Minibinder design against a PRD domain-containing protein from Faecalibaculum

Target sequence: VSMDRFQLLLSSGVITEQTCEKAVRIQNSLADRFAQEEALDMFVTHYAMALERQNRQEIISGPDQAVFSEIVRSAHYPQACSLLQELDDLTQSEFPEPEQQFMIMHLVTLIDRNS

Starting binder, 94 residues: QKMSLLITVYVEKNGKDILIAEAEIDEKMSDKEIEKTADEFAEVIFNSDGEIKIEFIDNETKKEEKFGSKKEAIMQALDAIFGALLKIERKKKN

This is the structural model for those sequences.
Amino acid sequence: VSMDRFQLLLSSGVITEQTCEKAVRIQNSLADRFAQEEALDMFVTHYAMALERQNRQEIISGPDQAVFSEIVRSAHYPQACSLLQELDDLTQSEFPEPEQQFMIMHLVTLIDRNS
Amino acid sequence: QKMSLLITVYVEKNGKDILIAEAEIDEKMSDKEIEKTADEFAEVIFNSDGEIKIEFIDNETKKEEKFGSKKEAIMQALDAIFGALLKIERKKKN
């Protein structure tokens, strides 16, 4: 994620400095593994916003379940789940299922874009 | 019919809605264009002066939401834009 995007999200109050630090941490852990910057930037932005929803105790509805069922059938699904656990451990986060589902969708897309 | 999301942002002033941003997110957009659109929406909302309303229109639904804060509006706009790409990519590939 570019510094311009982080600055906009910070200035607008969408994310806090604490969340930005965590987002940079997960971005750094992923940067050498995934060359396609756009999908990485989308995921890191989403992860940062999900962290802020947790801080604010905000609830989301999750993705379209028919669409998510296609994600579960992806060959990349096991890797995406494992990667999400790694990132959650890194940020010491526990997300509700709707957030996990969106994150997995992003991660499957990220892995696909880099294969 | 191909999947798309039409996202339209209004500012409410003097009892009227003024359009400040509009985009169609569809299968023709590159990842780079999606990223640019997300940044433009966030910037336009951040710089706006008034109450924000966002319309989300896809093939099956029309949804409208008013936001009491710019930060909430920006967050929802970005989620919708990125979410549309994810949905389009999955249905297109499968």
């Amino acid at each position: 994620v570019s510094m311009d995007r982080f600055q906009l999200l910070l200035s607008s109050g969408v994310i806090t400095e604490q969340t930005c630090e965590k987002a940079v941490r997960i971005q750094n852990s992923l940067a050498d593994r995934f060359a396609q910057e756009e999908a990485l930037d989308m995921f890191v932005t989403h992860y940062a916003m999900a962290l802020e929803r947790q801080n604010r105790q905000e609830i989301i509805s999750g993705p379209d379940q028919a669409v998510f069922s296609e994600i579960v059938r992806s060959a990349h699904y096991p890797q995406a789940c494992s990667l999400l656990q790694e990132l959650d451990d890194l940020t010491q986060s526990e997300f509700p299922e709707p957030e996990q589902q969106f994150m997995i969708m992003h991660l499957v897309t990220l892995i696909d874009r880099n294969s | 019919q191909k999947m798309s999301l039409l996202i339209t942002v209004y500012v409410e002033k003097n009892g009227k809605d003024i359009l400040i941003a509009e985009a169609e997110i569809d299968e023709k957009m590159s990842d780079k264009e999606i990223e640019k659109t997300a940044d433009e929406f966030a910037e336009v909302i951040f710089n706006s002066d008034g109450e924000i309303k966002i319309e989300f229109i896809d093939n099956e639904t029309k949804k409208e939401e008013k936001f009491g804060s710019k930060k909430e509006a920006i967050m929802q706009a970005l989620d919708a834009i990125f979410g549309a790409l994810l949905k389009i990519e999955r249905k297109k590939k499968n």

The site is a largely helical surface of the target, with a nonpolar middle (L8, V14, M42, M49, M105) and charged residues around it (R5, R53, R56, D112, R113). The binder's first helix runs past target R5, L8 and E38, while its second stretches from target V14 across M49 and M42 to V67 and I71. All structures and effects on binding here are computational estimates, untested by experiment. Each step mutates the binder and is compared with the working design, the best one up to that point.

Step 1, M75→F + L86→V, is predicted to impair binding severely. Binder M75 rests on target M49, and the phenylalanine also reaches V14, R53 and R56. The valine keeps the leucine's contacts with target M105 and H106, while binder D31 loses its hold on target Q36, E38 and M42. A rigid ring may shift the binder, or valine may fill its space poorly, but the two effects cannot be separated. Neither mutation is kept.

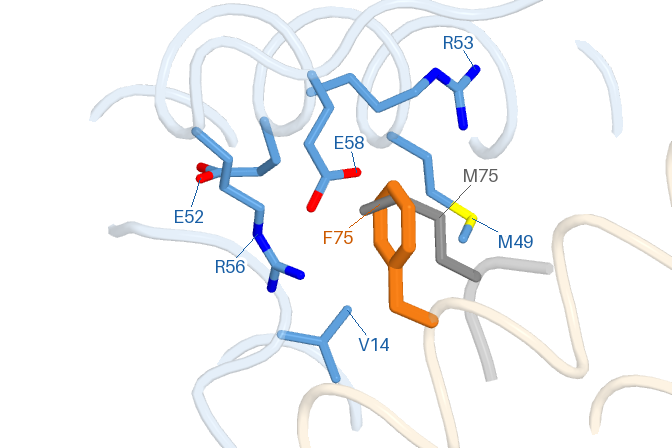
M75→F near target V14, M49, R53 and R56, with the old side chain in gray, the new one in orange and target residues in blue. These views use one predicted model apiece and draw its polar contacts as dashes; the description keeps to bonds found in a majority of the models.

Step 2 modifies the binder through D31→T + R90→I, and its predicted affinity falls. Binder D31 has a salt bridge to target R113 and a hydrogen bond to Q36, whereas threonine only touches E38. At position 90, isoleucine keeps target I71 but loses V67. Binder E35 also gives up its backbone hydrogen bond with target R5. Thinner contact at both ends of the interface may explain the drop, and the starting binder stays.

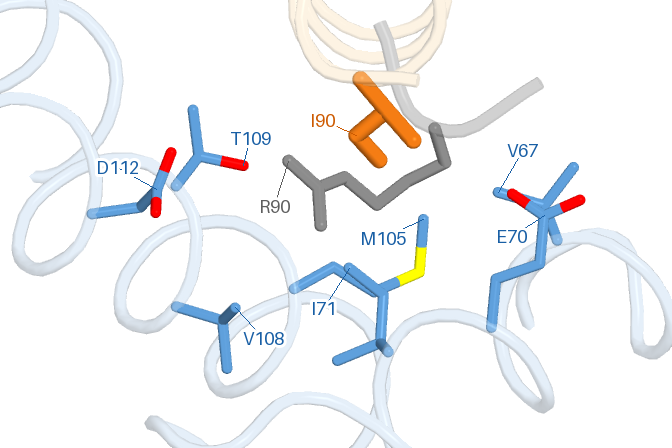
R90→I among target V67, E70, I71 and D112.

Step 3 assesses K71→R + N94→Q, and the binder is predicted to outperform the working design. Like the lysine, R71 lies against target G13, V14 and R56, but its longer reach adds a salt bridge to E58. Glutamine simply keeps the asparagine's contact with target E70. The new bridge is the likelier cause, though neither mutation is tested alone. Both enter the working design.

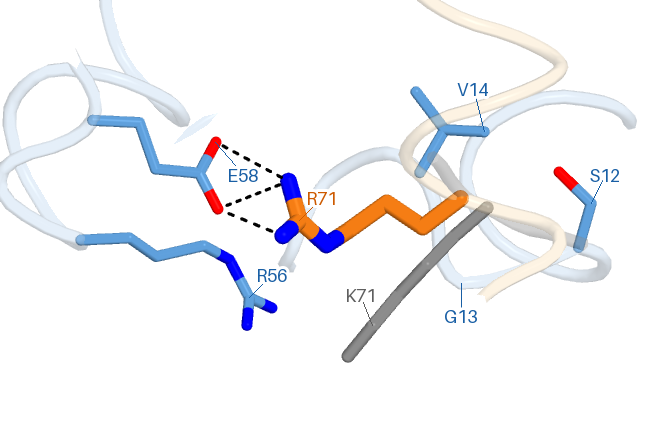
K71→R beside target G13, V14, R56 and E58.

Step 4, A42→F + K87→R, seems to hurt modelled binding badly. Binder A42 touches only target L8, and phenylalanine extends to L9, S12 and V14. Arginine at 87 loses the lysine's contact with target V67 and finds no stable partner. Elsewhere, the salt bridge from binder R90 to target D112 disappears. The ring may be too bulky despite its extra contacts, although the arginine could share the blame. The pair is dropped.

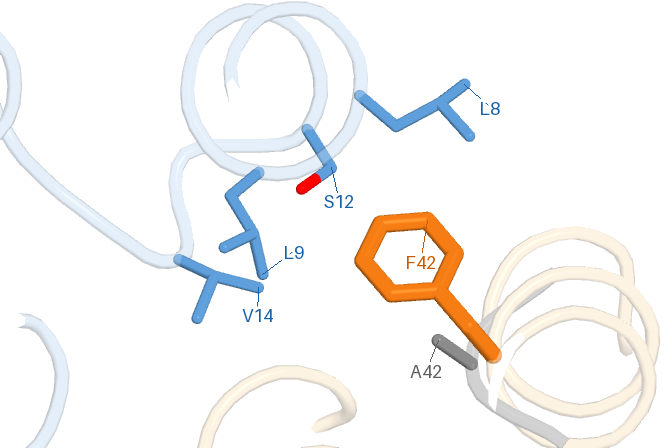
A42→F against target L8, L9, S12 and V14.

Step 5, L85→H, is predicted to improve binding. Leucine and histidine both lie against target M42, and the only other difference is that binder F46 regains a contact with target L8 that it lost in step 3. The contacts do not really explain the gain. H85 is carried forward.

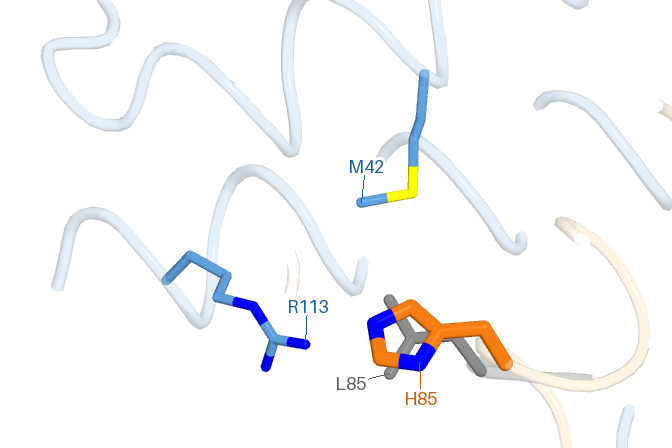
L85→H near target M42 and R113.

Step 6 brings in E43→K + G83→R, and predicted affinity holds steady. The original binder residues only graze target L8 and M105, respectively. The lysine now settles on L8 and the arginine reaches target F102. Meanwhile, binder K87 loses a salt bridge to target D64, and binder L86 loses touch with target T109. Gains and losses may cancel, and the working design is unchanged.

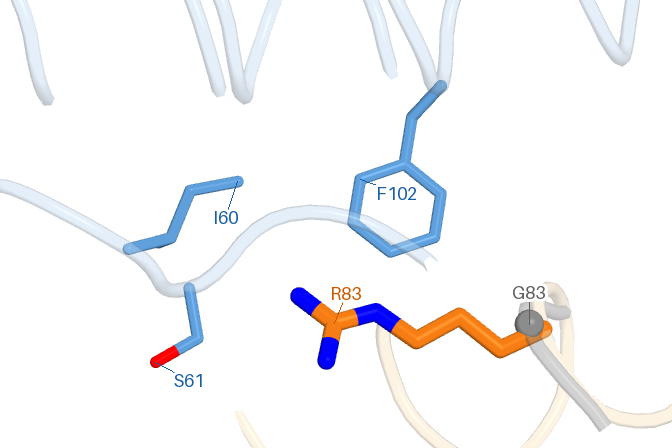
G83→R near target I60, S61 and F102.

Step 7 assesses F46→V + R90→K, and the modelled binder performs like the working design. Valine keeps target L8 and S12 but lets go of S11. Lysine lies along target E70 and I71, without the arginine's V67 contact or its salt bridges to E70 and D112. This suggests that neither the ring nor those bridges are essential. With no gain, the pair is left out.

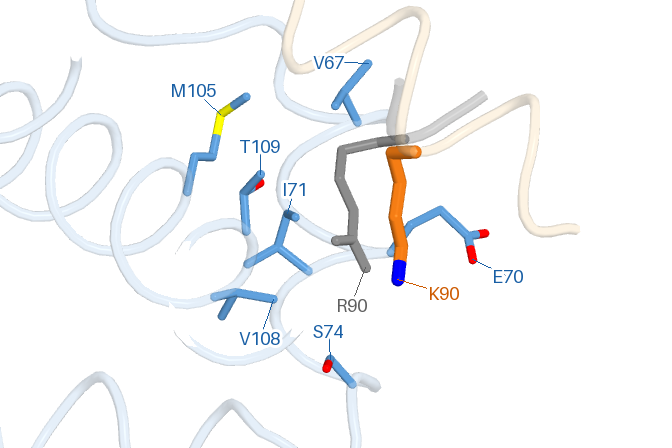
R90→K beside target V67, E70 and I71.

Step 8, D39→S, seems to hurt predicted binding. The aspartate forms a salt bridge with target R5, which serine replaces with a hydrogen bond. Binder E35 picks up contacts with target D41 and the backbone of M42, but these do not make up the difference. Since this is a lone mutation, it points fairly directly to the value of a negative charge facing R5. D39 stays.

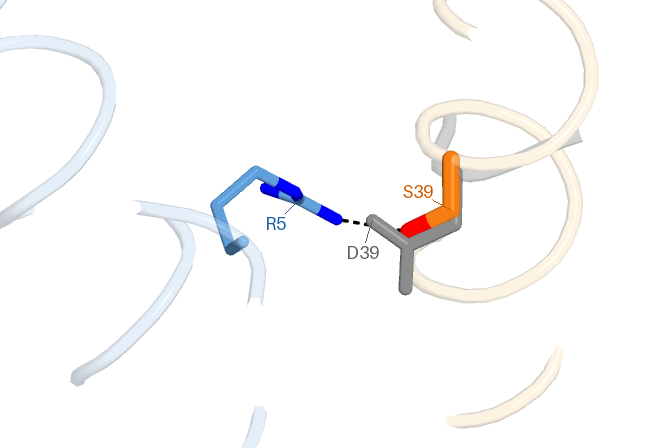
D39→S facing target R5.

Step 9, D31→N + A42→S, is expected to make no difference to binding. Asparagine keeps target M42 but loses Q36, E38 and the salt bridge to R113, while serine touches target L8 just as alanine does. New hydrogen bonds, from binder E35 to the target M42 backbone and from binder R90 to target T109, may compensate. The charge at position 31 looks dispensable here. Neither mutation is adopted.

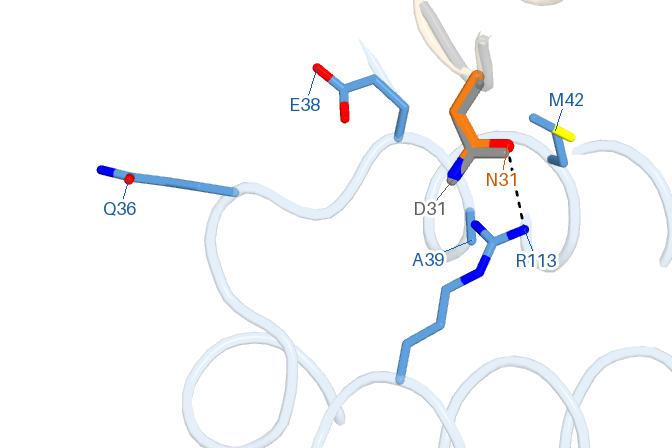
D31→N near target Q36, E38, M42 and R113.

With R90→I + K93→S in step 10, computed affinity stays level. Isoleucine trades the arginine's salt bridges to target E70 and D112 for nonpolar contact with M105, keeping V67 and I71. Serine loses the lysine's bridge to D112 and has no lasting partner. This end of the helix seems to accept hydrophobic contact in place of charge pairs. The result also casts suspicion on D31→T in step 2, though the working design was different then. Nothing is carried forward.

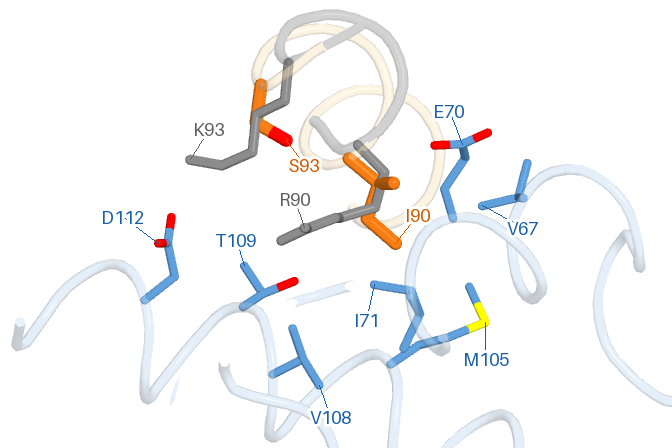
R90→I + K93→S near target V67, I71, M105 and D112.

Step 11 assesses F82→N + E89→R, and the binder is predicted to fall far short of the working design. Binder F82 covers target M42 and T45, whereas the small, polar asparagine reaches only M42. Reversing the charge at 89 turns a salt bridge with target R113 into a meeting of like charges, although the arginine does pair with target E37. Lost nonpolar cover and repulsion are both plausible causes. The pair is discarded.

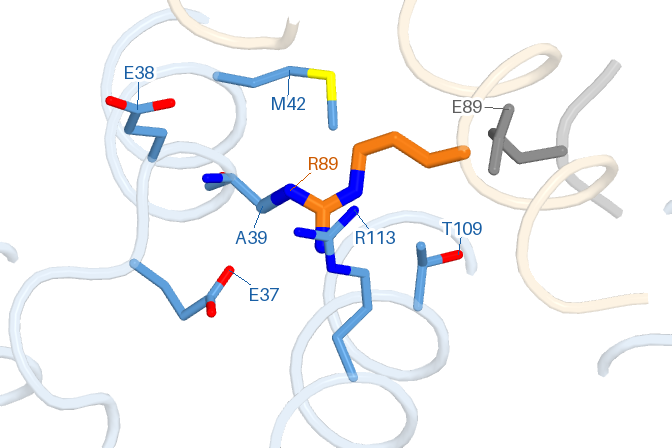
E89→R near target E37, A39 and R113.

Step 12, E35→H + E89→L, seems binding-neutral in the model. Histidine loses the glutamate's salt bridge to target R5 but still hydrogen-bonds to it, stays against E38 and M42, and removes a negative charge from beside D41. Leucine lies on target T109 and R113 without a salt bridge. Position 89 thus appears to tolerate an uncharged side chain, at least in this pairing. The working design remains as it is.

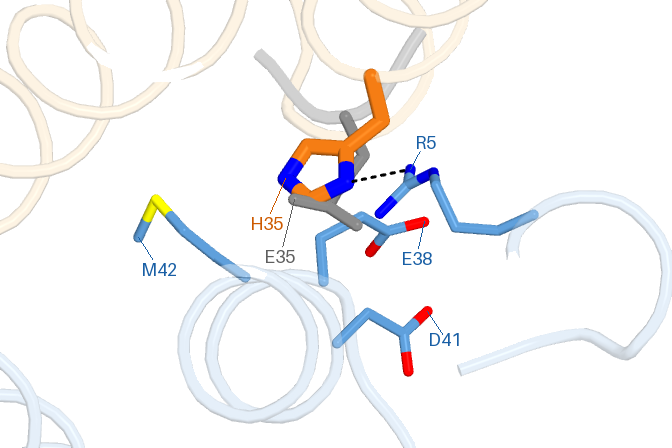
E35→H among target R5, E38, D41 and M42.

Step 13, E43→K alone, is predicted to leave binding unchanged. As in step 6, the lysine rests on target L8, which the glutamate hardly reaches, and binder D31 loses its hydrogen bond to target Q36. A contact at this edge of the interface seems to be worth little, and E43 is retained.

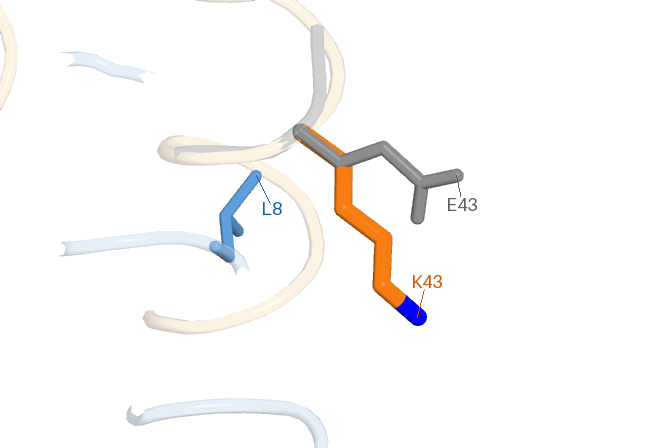
E43→K next to target L8.

Step 14 changes the binder through R71→E, and its expected affinity falls. Glutamate still touches target G13 and V14, but loses the contact with R56 and the salt bridge to E58. An acid might seem a good match for target R56, yet no bridge forms. Together with step 3, this suggests that reaching E58 matters more than avoiding the like charge of R56. R71 stays.

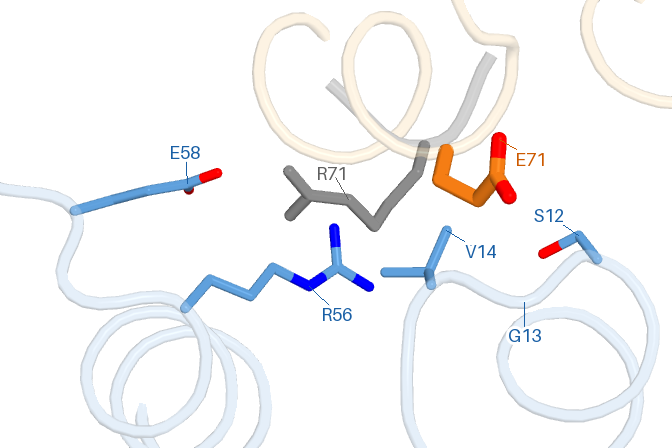
R71→E beside target G13, V14, R56 and E58.

Step 15 assesses A42→L + E89→D, and the binder is predicted to beat the working design. Leucine extends the alanine's contact with target L8 to R5 and L9. The shorter aspartate keeps the salt bridge to target R113, and binder D31 now also lies against that arginine. Leucine may fill a space that alanine and serine leave open and phenylalanine overcrowds, but the aspartate could contribute too. Both mutations are kept.

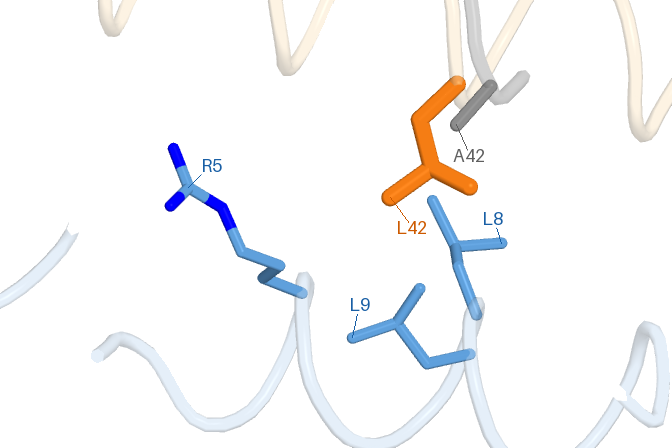
A42→L against target R5, L8 and L9.

Step 16, E35→S + L86→I, seems to weaken predicted binding. Serine hydrogen-bonds to target R5 and E38 but loses the glutamate's salt bridge to R5 and its contact with M42. Isoleucine keeps target M105 and H106 but not T109. Binder L42 and F46 also slip off target R5 and L8, respectively. Serine may be too short to do what histidine does at 35, or branching near the backbone may fit poorly at 86, as with the valine in step 1. The pair is not taken up.

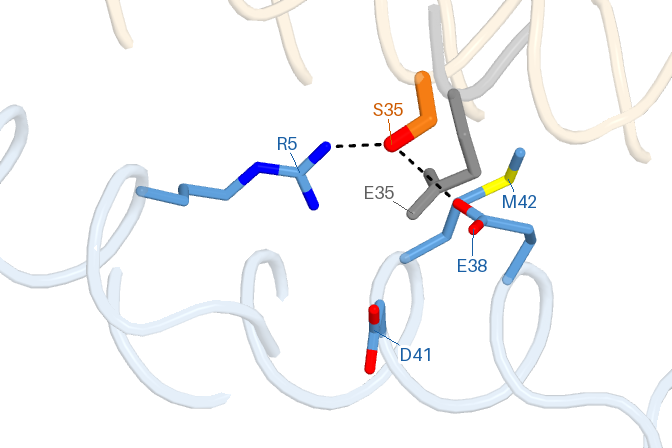
E35→S near target R5, E38, D41 and M42.

The best design overall comes from step 15 and carries A42→L + K71→R + L85→H + E89→D + N94→Q. It is predicted to bind far better than the starting binder, and its interface is modelled with confidence.

Final binder: QKMSLLITVYVEKNGKDILIAEAEIDEKMSDKEIEKTADEFLEVIFNSDGEIKIEFIDNETKKEEKFGSKREAIMQALDAIFGAHLKIDRKKKQ

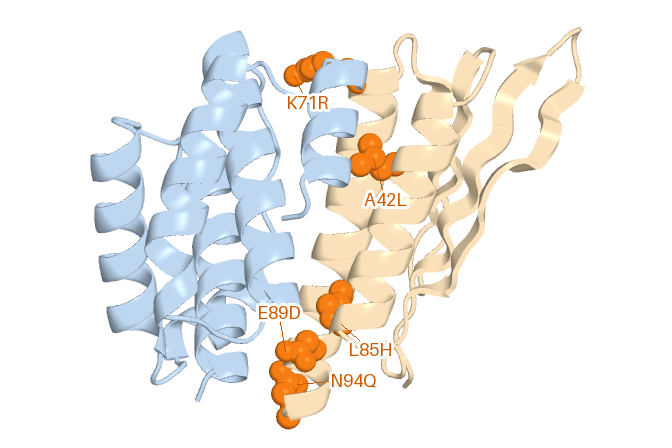
The final complex, with the target in pale blue, the binder in pale orange and side chains that differ from the start as orange spheres.

The predictions favor a binder that covers the target's nonpolar middle with side chains of the right size: L42 on target L8 and L9, M75 and the unvaried L78 on target M49, F82 on target M42 and T45, and L86 on target M105 and H106. Histidine is preferred to leucine at binder position 85, for reasons that remain unclear. The best-supported charges are an acid at binder position 39 facing target R5 and an arginine at 71 reaching target E58. The best design also pairs binder E35 with target R5, D79 with target R53 and D89 with target R113, while binder positions 43, 46, 90 and 93 look more forgiving.

The predictions argue against serine at binder position 39 and glutamate at 71. On weaker evidence, since each comes with a second mutation, they also disfavor phenylalanine at 42 or 75, valine or isoleucine at 86, threonine at 31, serine at 35, asparagine at 82 and arginine at 87 or 89.